Q: A lone phenylalanine lies among the aliphatic and polar side chains of this site, its only aromatic residue. It belongs to a C-type lysozyme inhibitor domain-containing protein from Phyllobacteriaceae, the target for a 69-residue minibinder.

Target sequence: MTVVASATTVAIKLPGKEKPQTTKATYTCPGRKMTVTYINTSANQFAVLDLGKTTVVTVSVISGSGARYVGQQYEWWTKGKEATFTDLMQNPQKPVTCTEAK

Starting binder: SLPAVEFRVSMDDDGYLVFEFDLEPGQSVTMSIGGLTLTLTREADGTVRFERKDRDARNPFDIIVRINN

Predicted complex (target, then binder):
């Protein structure tokens, strides 16, 4: 039995009719590159993290400096061209430092 | 190594922000919003398994999940 592409749709109702603005950035992390897709609406900001086998949609949270996004067990933080990726369950005190590629 | 999950984001006519994910066998996507965690996994047999955690969601979002094929 062969199943062709399976598309899964998640729809989130937001207040008003907000059009998303989408941008992509690529980061150089130790041993790999990571593509992050930022999705911005007037009410919410998302960062979609490509972790390889798993893709995690994170949402922005309050941060004293830079932009901080949280989803599942992960934290993504950015400021300028610097970013950190943290697995809050496995290594909460060991952020992985990444740098945005041009 | 698995390829990146292909996805698209749009706004439908009803005002939903829509994420559409093309999952290959072995891939998953997770979304955590307002204390609710949704995980969709395409199994080796090609079916998509849906898991929902934190059933007492506190978020203001209406969330609709559709699995095609």

How do they meet?

A: The binder's second strand pairs with the target backbone around T55 and V57, while binder F7, V9 and L17 cover a largely nonpolar surface that includes target V48, I39 and that phenylalanine, F46. All structures and outcomes here are computed predictions, not measurements.

Q: The first trial makes two swaps in the binder, V to F at position 5 and M to L at position 31. What happens?

A: The design ranks worse. Binder V5, in a loop, rests on target T55, and strand residue M31 on target I12 and V57. The variant has no reliable predicted placement, so its contacts offer no explanation.

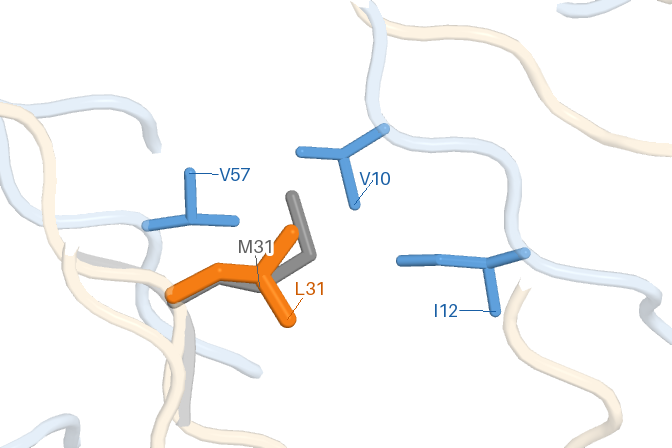
M to L at position 31 near target V10, I12 and V57, with the old side chain gray, the new one orange and target residues blue. In every panel, a dashed line is a polar contact in that particular model; some don't hold up in repeat predictions, and the text doesn't count them.

Q: What about L to E at position 40 and D to N at position 45?

A: It ranks far lower, again without a dependable pose. Binder L40, in the third strand, lies against target V10, while loop residue D45 makes no lasting contact. A charge facing valine is a plausible cost, though neither swap is tested alone.

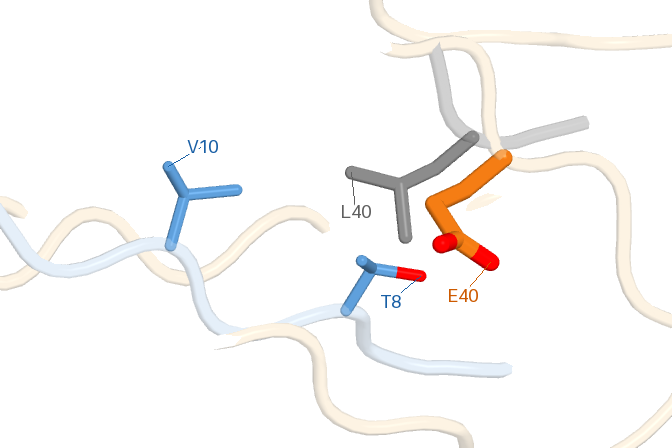
L to E at position 40, with target T8 and V10.

Q: And F to R at position 7, with D to N at position 13?

A: The ranking is essentially unchanged. In the first strand, binder F7 covers target T37 and V48. Arginine instead hydrogen-bonds to T37 and forms a salt bridge with target D50, perhaps offsetting the lost packing. Loop position 13 stays clear of the target. The starting binder remains the best design so far.

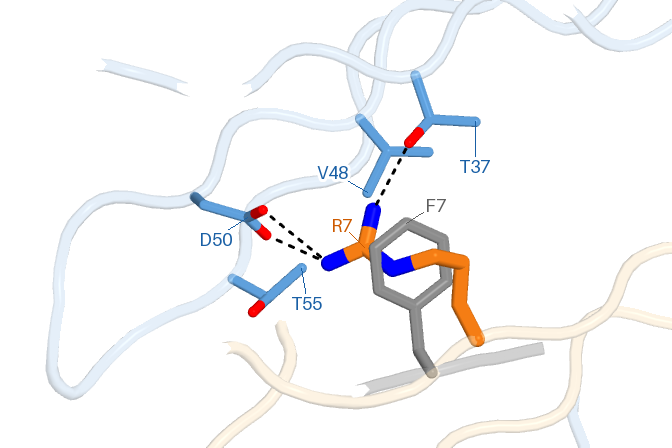
F to R at position 7, with target T37, V48, D50 and T55.

Q: Next come V to N at position 18 and T to N at position 30, both in the second strand.

A: They are predicted to boost binding greatly. Binder V18 only grazes target A11, whereas N18 settles against target T9. Binder N30 keeps threonine's backbone bonds to target T55 and V57, and its amide adds a hydrogen bond to target Q72. That bond may help, but the credit belongs to the pair. Both swaps carry forward.

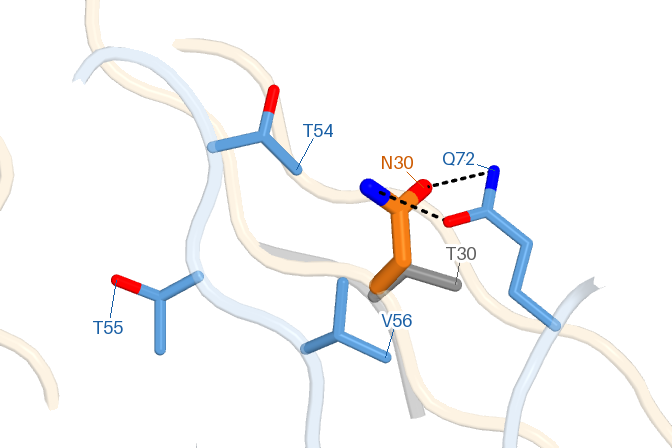
T to N at position 30, with target T54, T55, V56 and Q72.

Q: How do V to P at position 9 and F to D at position 61 fare?

A: They rank worse than the best design so far. Binder P9 keeps valine's contact with target I39 and adds P20, but proline lacks the backbone NH that strands use for pairing. In a binder loop, F61 leans on target I12 and L14, and aspartate gives up that nonpolar contact. Either could matter.

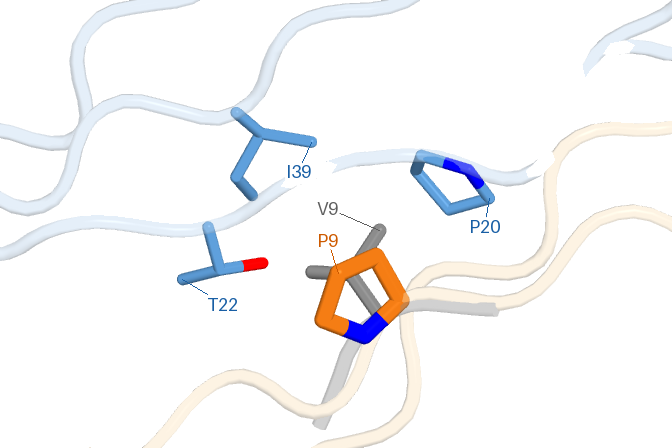
V to P at position 9, with target P20, T22 and I39.

Q: Take G to R at position 15 and L to E at position 17.

A: Together they are predicted to destabilize the complex severely. In the second strand, binder G15 bonds to the backbone of target L14, and L17 nestles among target L14, P20, T41 and F46. The variant cannot be placed with confidence. Burying a carboxylate there is probably costly, and arginine may not fit where glycine does.

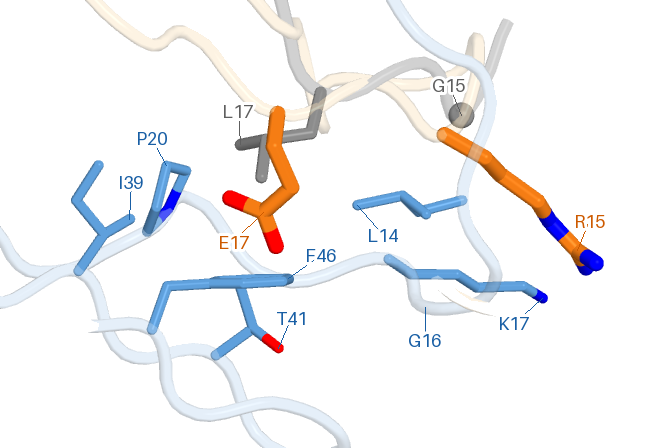
L to E at position 17 and G to R at position 15, with target L14, G16, K17, P20, I39, T41 and F46.

Q: What follows from N to W at position 18 and S to W at position 28?

A: A much lower ranking. Binder W18 adds target A11 to its contact with T9. Binder W28 lies against target K53 and T54 but loses serine's backbone pairing with K53. Elsewhere, binder M11 and Y16 lose contacts, so the large rings may disturb the fit along the strand.

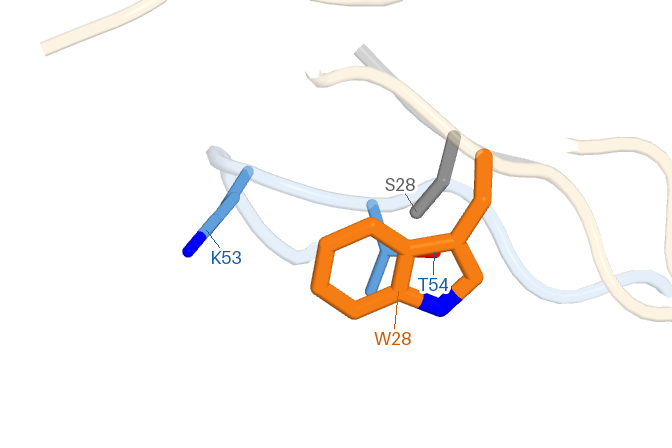
S to W at position 28, with target K53 and T54.

Q: And D to N at position 12 with L to F at position 17?

A: Predicted binding diminishes sharply, and no trustworthy pose emerges. Binder D12, in the first strand, has no regular partner in this design, while L17 fills the patch beside target F46. Phenylalanine keeps the nonpolar character, so shape may matter too, although the other swap clouds the comparison.

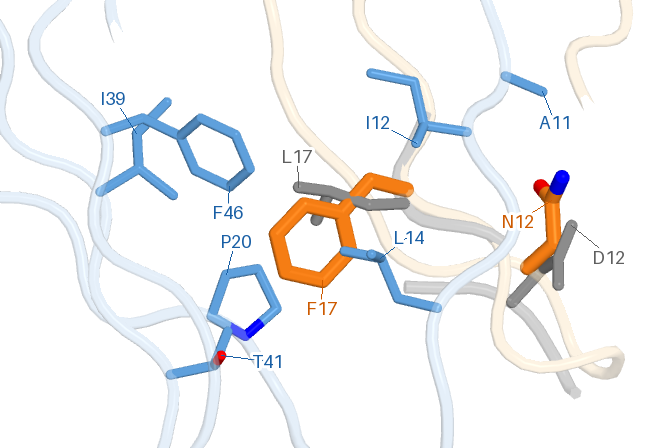
L to F at position 17 and D to N at position 12, with target A11, I12, L14, P20, I39, T41 and F46.

Q: Now D to E at position 14 and M to F at position 31.

A: This pair is predicted to stabilize the complex. Loop residue E14 of the binder keeps its backbone bond to target K13, and binder F31 touches target V10 and V57, as methionine does. A rigid ring may fill that nonpolar space better, but unchanged partners leave the cause open. This becomes the best design so far.

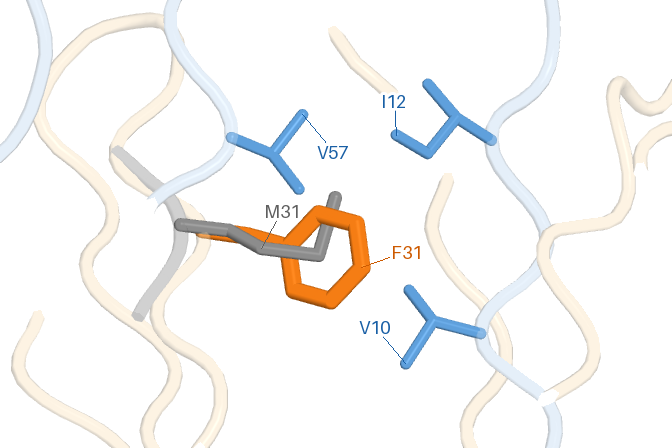
M to F at position 31, with target V10, I12 and V57.

Q: What about L to R at position 38 and R to N at position 42, in the third strand?

A: The design ranks far worse. Binder L38 brushes target V10, and arginine loses that touch. Binder N42 gains a hydrogen bond to the backbone of target V4, where R42 has no stable contact. These small changes hardly explain the drop; a charge at 38 might upset the binder's own packing.

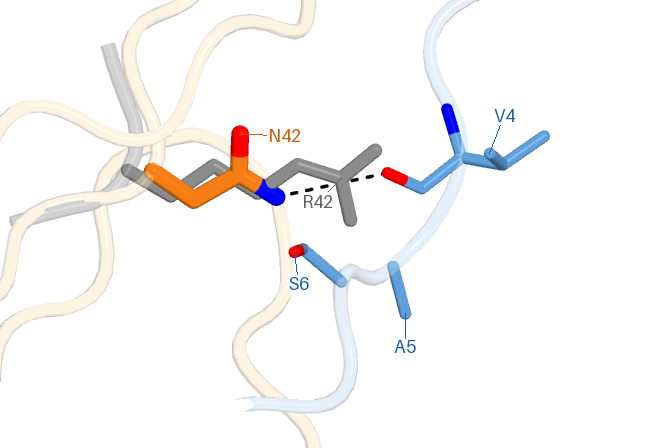
R to N at position 42, with target V4, A5 and S6.

Q: Then N to V at position 18 and N to Y at position 69?

A: It ranks lower. Binder V18 trades asparagine's packing on target T9 for glancing contact with T9 through A11. At the binder's tail, previously free of the target, Y69 only skims target V4 and S6. Neither finds a snug fit in this pose.

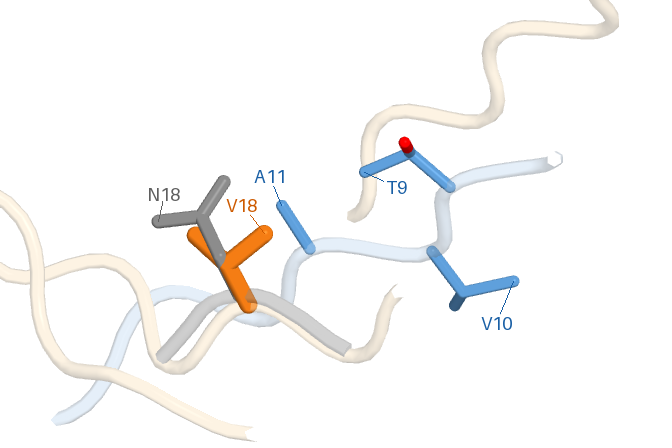
N to V at position 18, with target T9, V10 and A11.

Q: How about D to N at position 22 and I to V at position 63?

A: The ranking holds about level, so neither is kept. Binder strand position 22 stays marginal, near target A7, and loop residue V63 still meets target I12 despite being a carbon smaller.

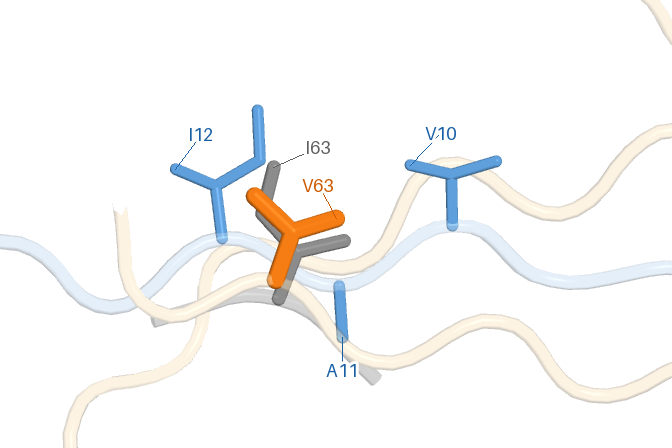
I to V at position 63, with target V10, A11 and I12.

Q: Consider M to Q at position 11 with N to V at position 18.

A: The variant ranks higher, and both swaps carry forward. In the first strand, binder M11 rests on target K17 and E18; glutamine lies along E18, K19 and P20, and its amide bonds to the E18 backbone. The pose shifts, moving binder position 18 from target T9 to K13, which also gains salt bridges with binder D12 and E14. Valine at 18 appears in an earlier, lower-ranked variant too, so its value seems to depend on context.

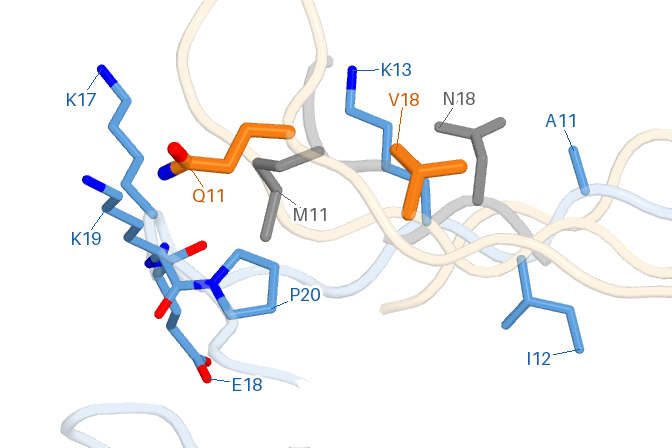
M to Q at position 11 and N to V at position 18, with target A11, I12, K13, K17, E18, K19 and P20.

Q: What do G to A at position 15 and V to I at position 18 do?

A: They are predicted to diminish binding greatly. The pose moves again: binder position 15 switches backbone partner from target E18 to L14, I18 leaves target K13 to graze T9 through A11, and binder F7 loses target T37 and V48. Even small additions of bulk may disrupt this alignment.

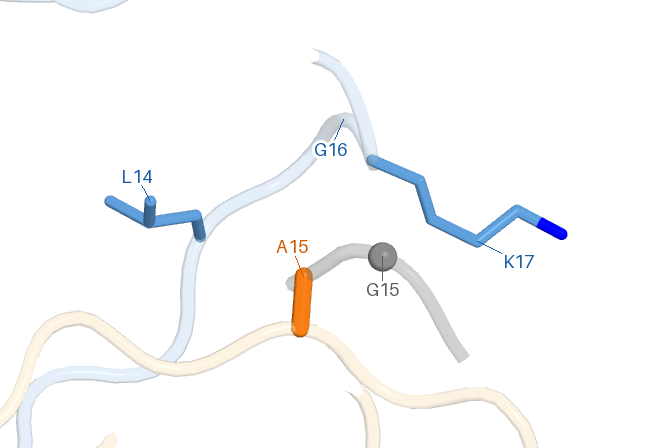
G to A at position 15, with target L14, G16 and K17.

Q: And Q to E at position 11 with R to F at position 66?

A: That ranks far below the best design so far. Binder E11 retains only target K19, losing the bond to the E18 backbone. Glutamate cannot donate a hydrogen bond as glutamine does, and E18's charge may repel it. In the fifth strand, binder F66 preserves arginine's backbone bond to target A11, though its side chain could also contribute.

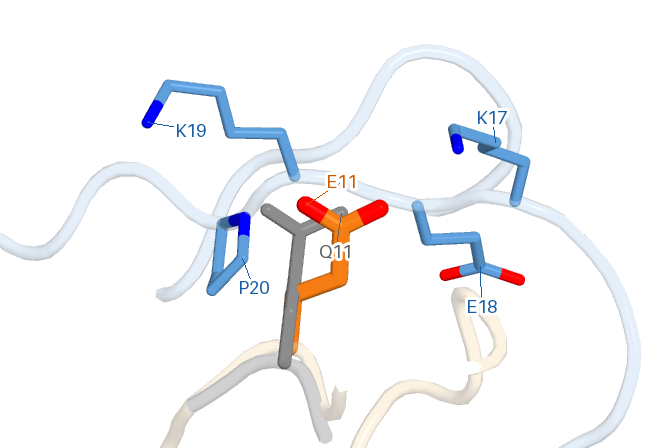
Q to E at position 11, with target K17, E18, K19 and P20.

Q: What comes of F to M at position 31 and I to V at position 64?

A: The complex is predicted to be destabilized. Binder F31 now spans target I12, L14 and V57, and methionine misses L14. Binder V64, in the fifth strand, keeps isoleucine's backbone bond and packing with target K13. This suggests that the ring's reach is useful.

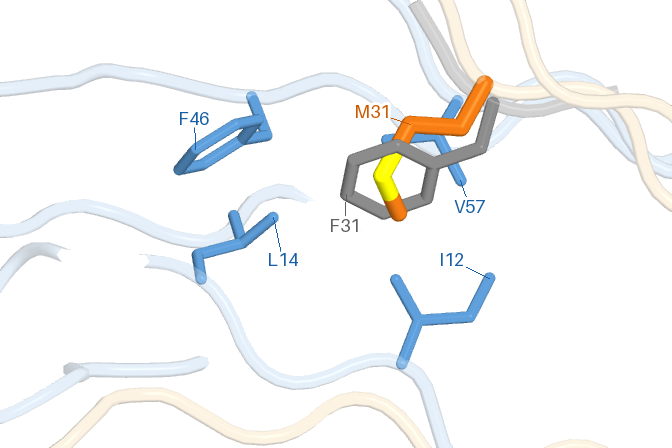
F to M at position 31, with target I12, L14, F46 and V57.

Q: How do N to T at position 30 and I to V at position 33 compare?

A: They rank much worse. Binder T30 keeps the backbone pairing and touches target Q72, but loses the hydrogen bond to it. Further along the strand, binder I33 presses on target F46, which the shorter valine scarcely reaches. Both losses may count.

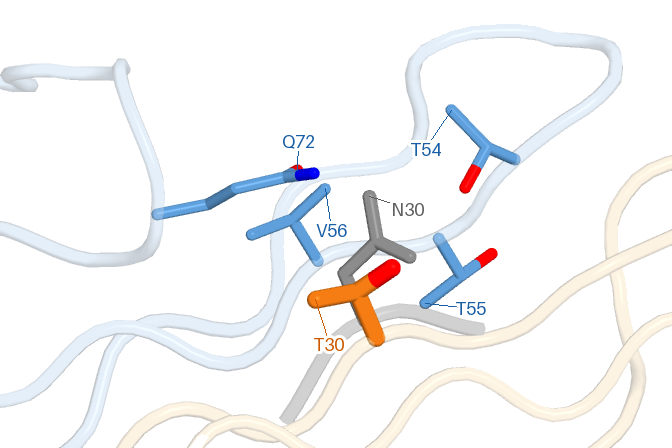
N to T at position 30, with target T54, T55, V56 and Q72.

Q: Which design is best overall?

A: The one from trial 13, which ranks far better than the start and has a confidently predicted interface. It carries Q11, E14, N30 and F31, with position 18 back at valine.

Final binder: SLPAVEFRVSQDDEGYLVFEFDLEPGQSVNFSIGGLTLTLTREADGTVRFERKDRDARNPFDIIVRINN

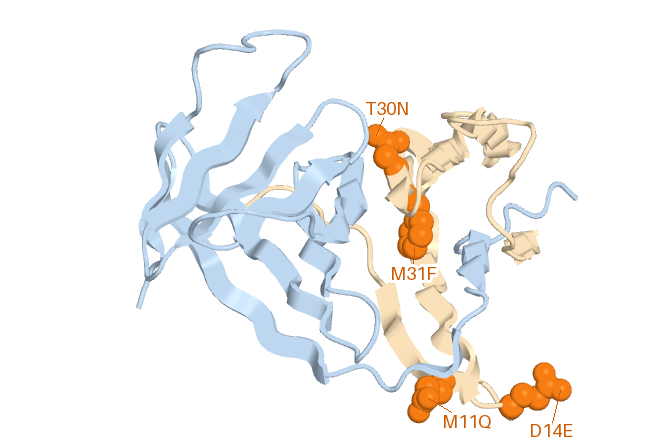
The whole final complex, with the target pale blue, the binder pale orange and side chains that differ from the start as orange spheres.

Q: So what does this target want from a binder?

A: The predictions favor backbone pairing with two stretches of the target, T8 to E18 and K53 to V57, around a nonpolar core. That core uses binder L17 and I33 against target F46, F31 against target I12, L14 and V57, and L40 against target V10. Around it, they favor amides at binder 11 and 30, for the target's E18 backbone and Q72, and acidic residues at 12 and 14 beside target K13. Binder position 7 appears to accept either a ring or arginine.

They disfavor charges at binder 17, 38, 40 and 61, a ring at 17, glutamate at 11, proline at 9, anything larger than glycine at 15, and tryptophan at 18 and 28. Because the swaps come in pairs, each single-position preference remains an inference.